# Tuning a minibinder against SirA

The starting design is a 63-residue, three-helix minibinder that lays its first helix across a largely helical face of SirA, the sporulation inhibitor of replication protein from Paenisporosarcina. All structures and binding effects here are computed predictions rather than experimental measurements.

Target sequence: MRTYKIFHIKKAYQPFVLGREKMLQEILGRDNMQSNQDHNEMTYVCEKIDEEFIKQSLERKLSRLFSHNEQDMHKLLLEHPLKGSIQMKFEPYCVHVWCKGSHMLDLDLFAGFSDSSDCYMAFQQEEASFGWLKPIKVGSIHSFTEILDFA

Starting binder: NSKRKLTPFERELVEFRIEETKKAMKKYYGIKINKEEAIALLRAELIAKGDDKLLDALEAYVQ

Backbone model:
């Protein structure tokens, strides 16, 4: 089983996070407190998760062989007859993901997220690895106006 | 208030914002400002935007 935590990074803080992904990984490993957002330093640089937009994106992008089950509020179970299953739990700033089966499931899921935004980042707990879910367009320079708008 | 201890993450984030303020002043106004001037402008921005969380980190940074 593969476990991910997915965050939506604020565009203005993408240059800050780039190159500091290991620092964020260490924060997540130290603060292994589920749903406790009171001392989660990640929220300084994260957008709130748009749960409905992500669910709609997945419905459009995934193969029709996937069944979509919203058993509980803020949860989604995706099942594929050949690839396996993906369980998701949506929190205000984090999406928790449990993938069981083929690694093709992970690619399918990441494509669904990256279609909605290019600022999603995932941390895998089992291998202590991380990655951006879409190639980042580097070279943006924060304008004075953008700095003021984000404060 | 007792001296609040910054985390390494908060320190780097505040320093990032200070540096971005310097870059913006140079880019848009052609003005080179020092660290203390950038902190003053950043403080004013955070107050105006109501960003209490980062403002608290900035004040801990400057103490």
């Amino acid at each position: 089983m593969r476990t991910y935590k997915i965050f939506h990074i604020k565009k203005a803080y993408q240059p800050f996070v780039l190159g500091r992904e290991k620092m964020l990984q260490e924060i997540l490993g130290r603060d292994n407190m589920q749903s406790n957002q009171d001392h989660n330093e990640m929220t300084y640089v994260c957008e709130k998760i748009d749960e409905e937009f992500i669910k709609q994106s997945l419905e459009r992008k995934l193969s029709r062989l996937f069944s979509h089950n919203e058993q509980d509020m803020h949860k989604l179970l995706l099942e594929h007859p050949l690839k396996g299953s993906i369980q998701m739990k949506f929190e205000p700033y984090c999406v928790h993901v449990w993938c069981k089966g083929s690694h093709m499931l992970d690619l399918d899921l990441f494509a669904g997220f990256s279609d909605s935004s290019d600022c999603y980042m995932a941390f895998q707990q089992e291998e202590a690895s991380f990655g951006w879910l879409k190639p980042i367009k580097v070279g943006s320079i924060h304008s004075f106006t953008e700095i003021l708008d984000f404060a | 208030n007792s001296k609040r201890k910054l985390t390494p993450f908060e320190r780097e984030l505040v320093e990032f914002r200070i540096e971005e303020t310097k870059k913006a002043m140079k880019k848009y106004y052609g003005i080179k400002i020092n660290k203390e001037e950038a902190i003053a402008l950043l403080r004013a921005e955070l107050i105006a935007k109501g960003d209490d969380k980062l403002l608290d980190a900035l004040e801990a940074y400057v103490q």

Binder F9 sits among target F16, M23, L24, I27, E41, Y44 and V45, while binder L13 and F16 meet the rings of target Y13 and F16. Binder E12 forms a salt bridge with target R20, and binder E10 lies near the similarly charged target E41. From the third helix, binder K53 and L54 reach target Y44.

## 1. E37->Q

The mutation E37->Q in the binder's second helix is predicted to boost binding. Neither side chain holds a steady contact with SirA, and binder F9 and E10 lose some of theirs, so the contacts do not explain the gain. This variant becomes the running best.

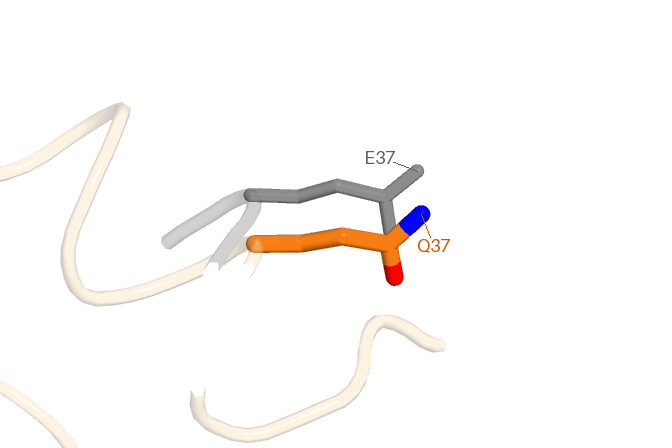
E37->Q has the old side chain in gray and the new in orange; target residues, blue in close-ups, are too distant to appear here. These views use one predicted model apiece and draw its polar contacts as dashes; the text goes by what most predictions agree on, which may be fewer bonds.

## 2. K5->W and P8->R

With K5->W and P8->R together, computed binding goes up. In a shifted pose, binder R8 rests against target M23, which proline only grazed, and binder F9 regains target M23 and V45. Loop position 5 has no lasting target contact before or after. Both mutations carry forward, though neither can be credited alone.

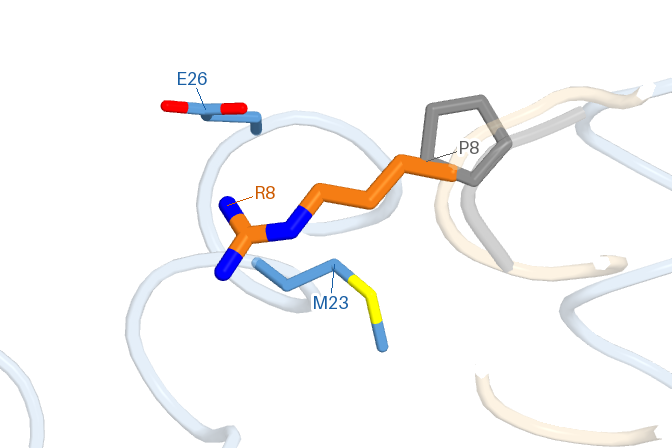
P8->R is shown with target M23 and E26.

## 3. T7->S and E12->Q

Pairing T7->S with E12->Q makes the modelled interaction much weaker. Serine keeps the loop's hydrogen bond to target E41 but loses target Q37. Glutamine replaces the salt bridge to target R20 with a hydrogen bond. Losing that charge pair is a plausible cause, although either mutation could contribute.

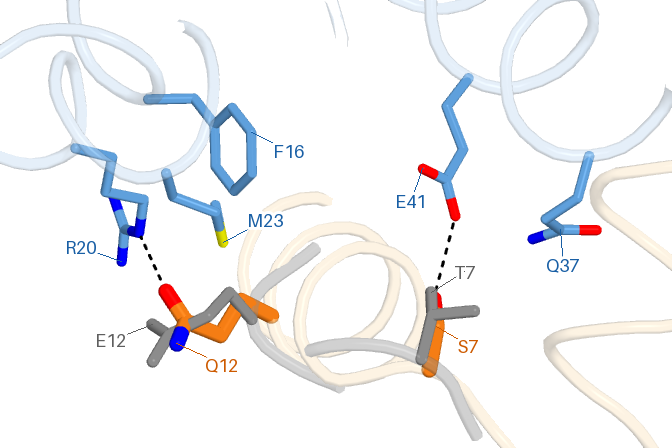
T7->S and E12->Q appear with target F16, R20, M23, Q37 and E41.

## 4. F9->Y and F16->Q

A binder carrying F9->Y and F16->Q is far less likely to bind, by the model, and has no reliable pose. Tyrosine would bring a hydroxyl into the mostly greasy pocket around target L24 and I27, while glutamine removes the ring covering target Y13, P15 and F16. Either could be costly.

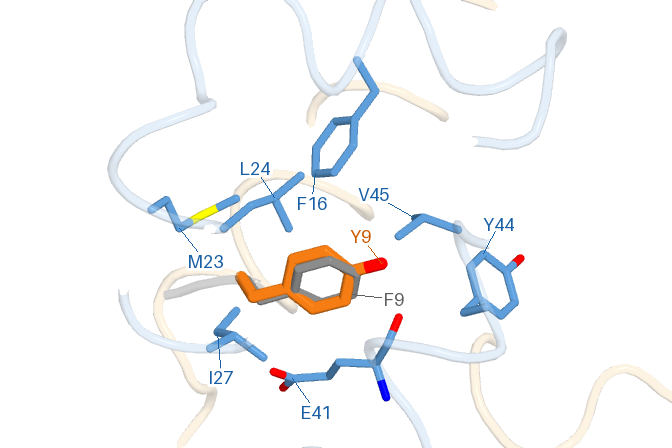
F9->Y is laid onto the earlier pose, among target F16, M23, L24, I27, E41, Y44 and V45.

## 5. E12->Y

E12->Y is predicted to diminish binding sharply. Tyrosine still touches target F16 and M23 and lies against target R20, but it cannot form the salt bridge. This suggests that charge matters more here than added bulk.

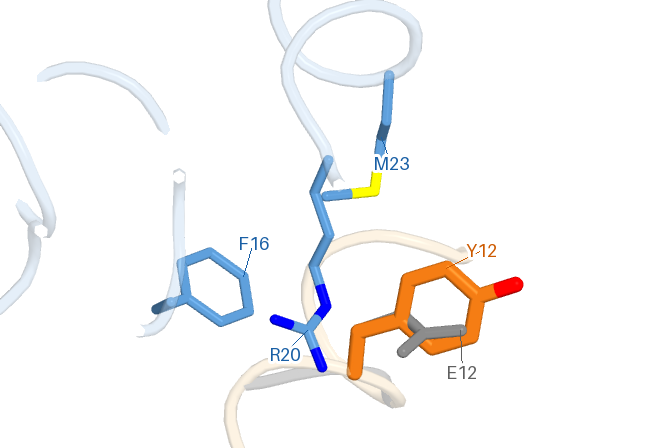
E12->Y is drawn with target F16, R20 and M23, the old binder overlaid on the new pose.

## 6. D51->H and K53->S

The variant with D51->H and K53->S comes out far behind in the prediction. Histidine, in the loop before the third helix, touches target Y44 but lacks aspartate's hydrogen bond to it. As the pose shifts, binder position 53 trades target N40 for contact and a backbone hydrogen bond with Y44. The two effects cannot be separated.

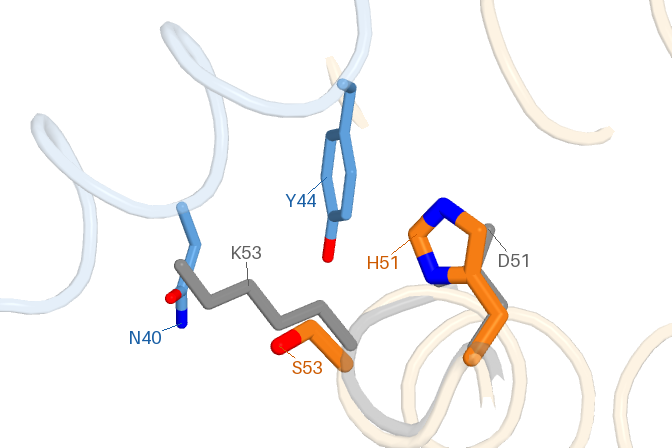
D51->H and K53->S appear with target N40 and Y44, the old binder overlaid on the new pose.

## 7. D51->N and K53->E

Computed binding falls steeply with D51->N and K53->E. The binder moves, and its N51 leaves target Y44 for target A151. Binder E53 gives up target N40 and meets Y44, with a backbone hydrogen bond. Both paired variants lose aspartate's bond to Y44, but both also remove the lysine, so the cause stays open.

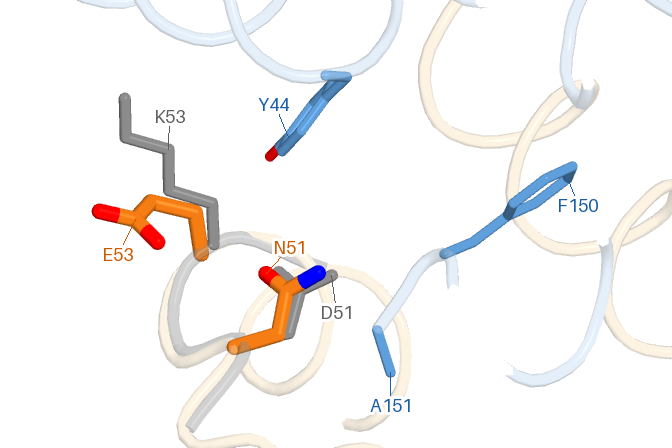
D51->N and K53->E appear with target Y44, F150 and A151, the old binder overlaid on the new pose.

## 8. L13->A

L13->A leaves the modelled interaction far weaker, and the binder cannot be placed with confidence. Leucine spans the rings of target Y13, F16 and Y44, and alanine's methyl group is probably too small to fill that space.

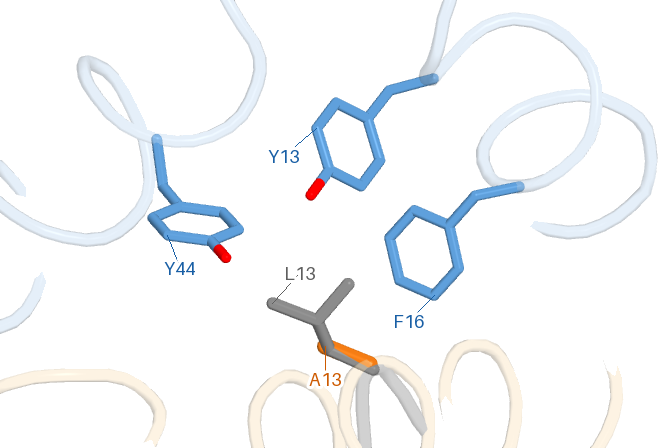
L13->A is laid onto the earlier pose beside target Y13, F16 and Y44.

## 9. E10->P

With E10->P, the design is much less likely to bind, by the model. No trustworthy pose emerges. Proline removes the charge near target E41, but also the side chain that hydrogen bonds to target Q37. Its rigid ring may additionally distort the first helix beside binder F9.

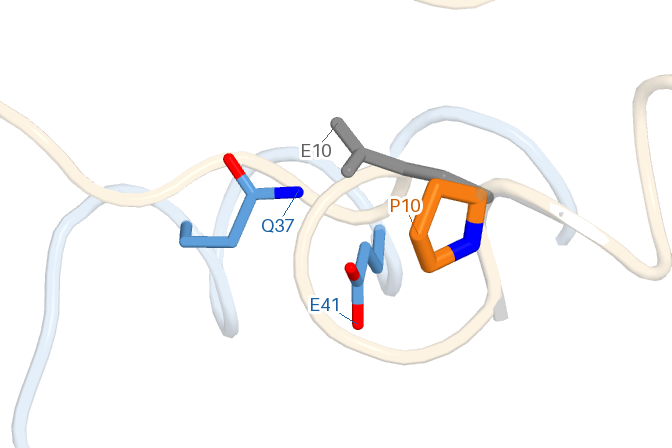
E10->P is laid onto the earlier pose near target Q37 and E41.

## 10. E10->K

E10->K leaves computed binding about level. Lysine settles against target Y44 rather than pairing with target E41. In the altered pose, binder W5 gains target M23 and L24, while binder T7 loses target Q37 and E41 and binder F9 loses target I27. These changes may cancel, and the running best keeps E10.

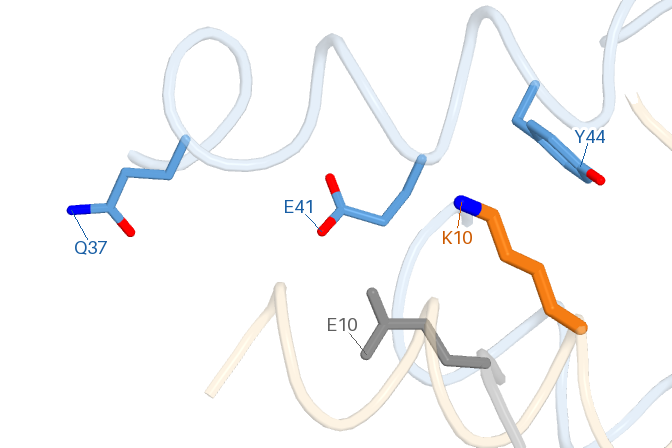
E10->K is shown with target Q37, E41 and Y44.

## 11. E10->W

E10->W comes out ahead in the prediction. Tryptophan gives up the hydrogen bond to target Q37 and spreads over target N40, E41 and Y44. The pose adjusts, bringing binder K53 to target T43 and Y44. Since lysine also removes the negative charge without a gain, the broad ring's packing is the likelier explanation. W10 joins the running best.

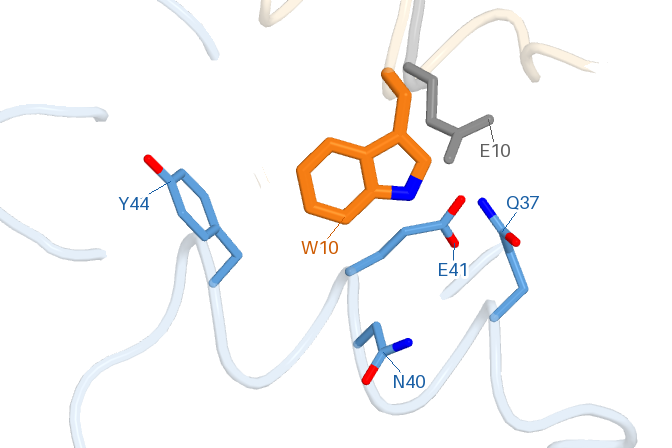
E10->W is shown with target Q37, N40, E41 and Y44.

## 12. A48->K

A48->K makes essentially no difference to predicted binding. Neither residue at this second-helix position steadily engages SirA, which fits the flat result. The mutation is not kept.

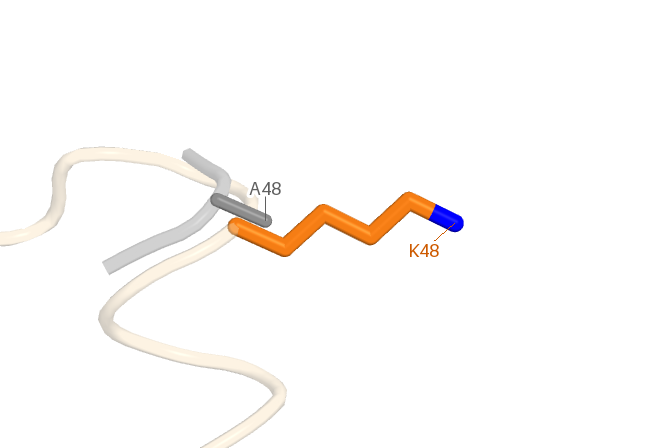
A48->K is shown with no target residue near enough to draw.

## 13. E12->I

After E12->I, computed binding drops a long way. Isoleucine touches target F16 and R20 but offers the arginine no countercharge. Glutamine, tyrosine and isoleucine all stay in contact with R20, so the missing salt bridge is their likely shared weakness.

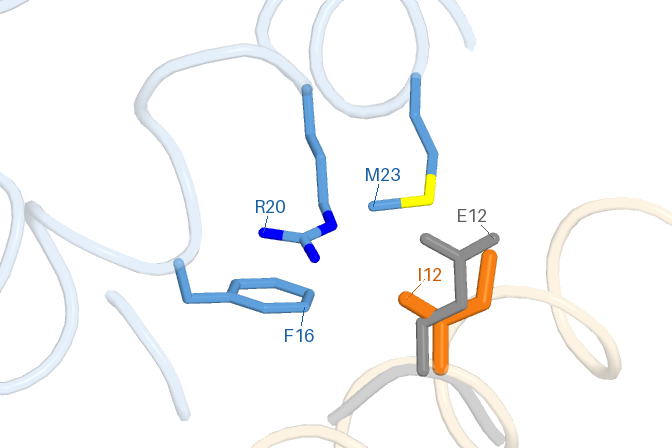
E12->I appears with target F16, R20 and M23.

## 14. D51->E

D51->E is predicted to diminish binding. Glutamate preserves the charge and the hydrogen bond to target Y44 but no longer nestles against it. The pose shifts, and binder K53 loses target T43 and Y44. The shorter aspartate may let this loop sit closer.

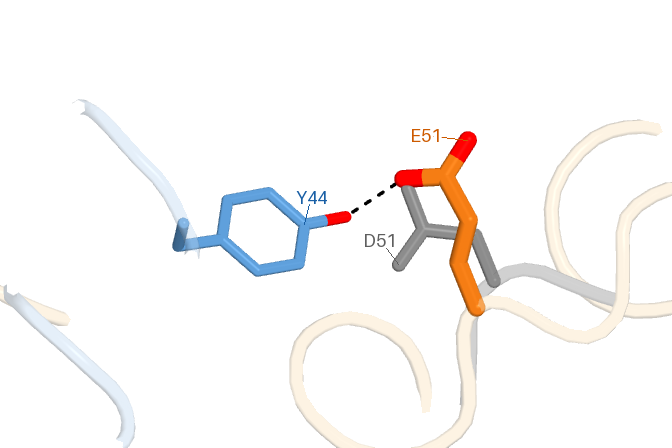
D51->E is shown beside target Y44.

## 15. L13->K

The modelled interaction gets much weaker with L13->K. Lysine reaches target F16 and Y44 but loses target Y13, as does binder F16 in the shifted pose. Placing a charge among these rings probably costs more than a new salt bridge between binder R8 and target E26 returns.

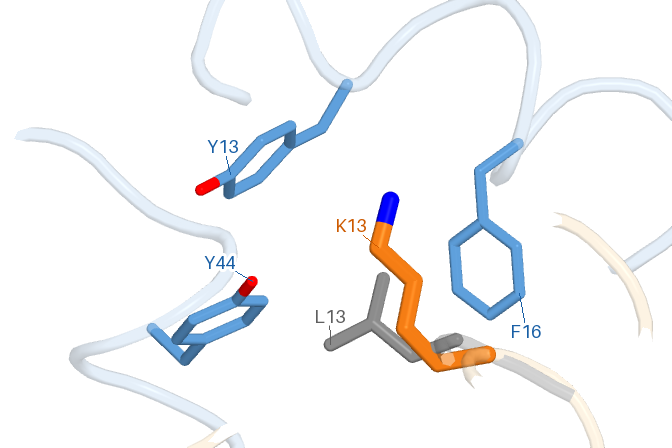
L13->K appears among target Y13, F16 and Y44.

## 16. W10->R

W10->R lands far behind the running best in the prediction. Arginine only brushes target E41, where tryptophan covered target N40, E41 and Y44. The binder repositions, and its D51 lets go of Y44. New backbone hydrogen bonds between binder K53 and L54 and that tyrosine apparently cannot compensate.

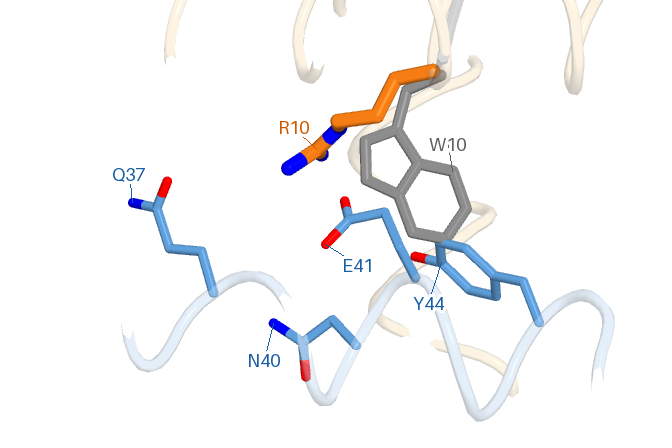
W10->R is shown with target Q37, N40, E41 and Y44.

## 17. F16->L

The binder mutation F16->L is predicted to diminish binding greatly. Leucine retains target F16 but loses target Y13 and P15, and the pose shifts. Being hydrophobic seems insufficient here without the reach of phenylalanine's flat ring.

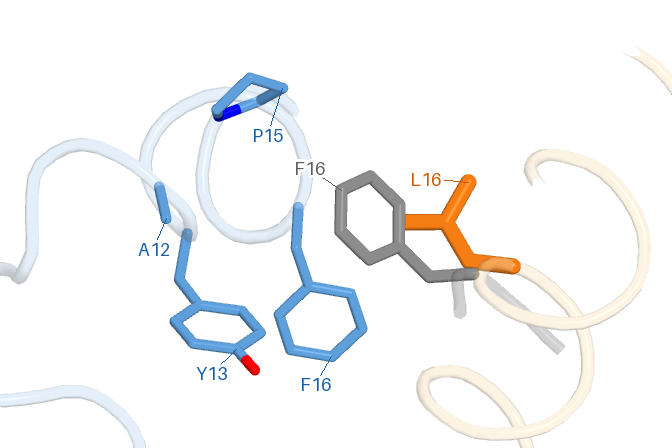
Binder F16->L appears with target A12, Y13, P15 and F16.

## What SirA wants from a binder

The overall best is variant 11, carrying K5->W, P8->R, E10->W and E37->Q. It comes out far ahead of the start in the prediction, with a confidently modelled interface.

Final binder: NSKRWLTRFWRELVEFRIEETKKAMKKYYGIKINKEQAIALLRAELIAKGDDKLLDALEAYVQ

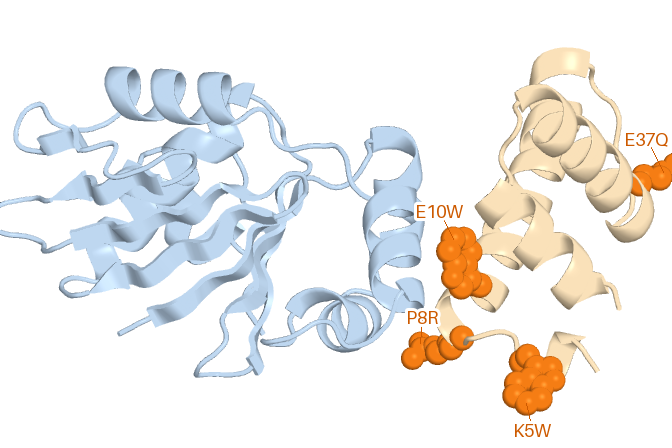
The final complex shows the target in pale blue and the binder in pale orange, with side chains changed from the start as orange spheres.

The predictions favor a large hydrophobic face on the binder's first helix: F9 in the pocket around target M23, L24 and I27; W10 over target N40, E41 and Y44; L13 between target Y13, F16 and Y44; and F16 against target Y13, P15 and F16. The case for F9 rests mainly on its contacts, since it is never mutated alone.

Around that face, they favor a negative charge at binder position 12 to pair with target R20, and a short aspartate at binder position 51 against target Y44. Binder K53 adds contacts nearby, though its separate contribution is untested.

On the binder, the predictions argue against shrinking or charging L13, trading the F16 ring for leucine, neutralizing E12, lengthening D51, or putting proline or arginine at position 10.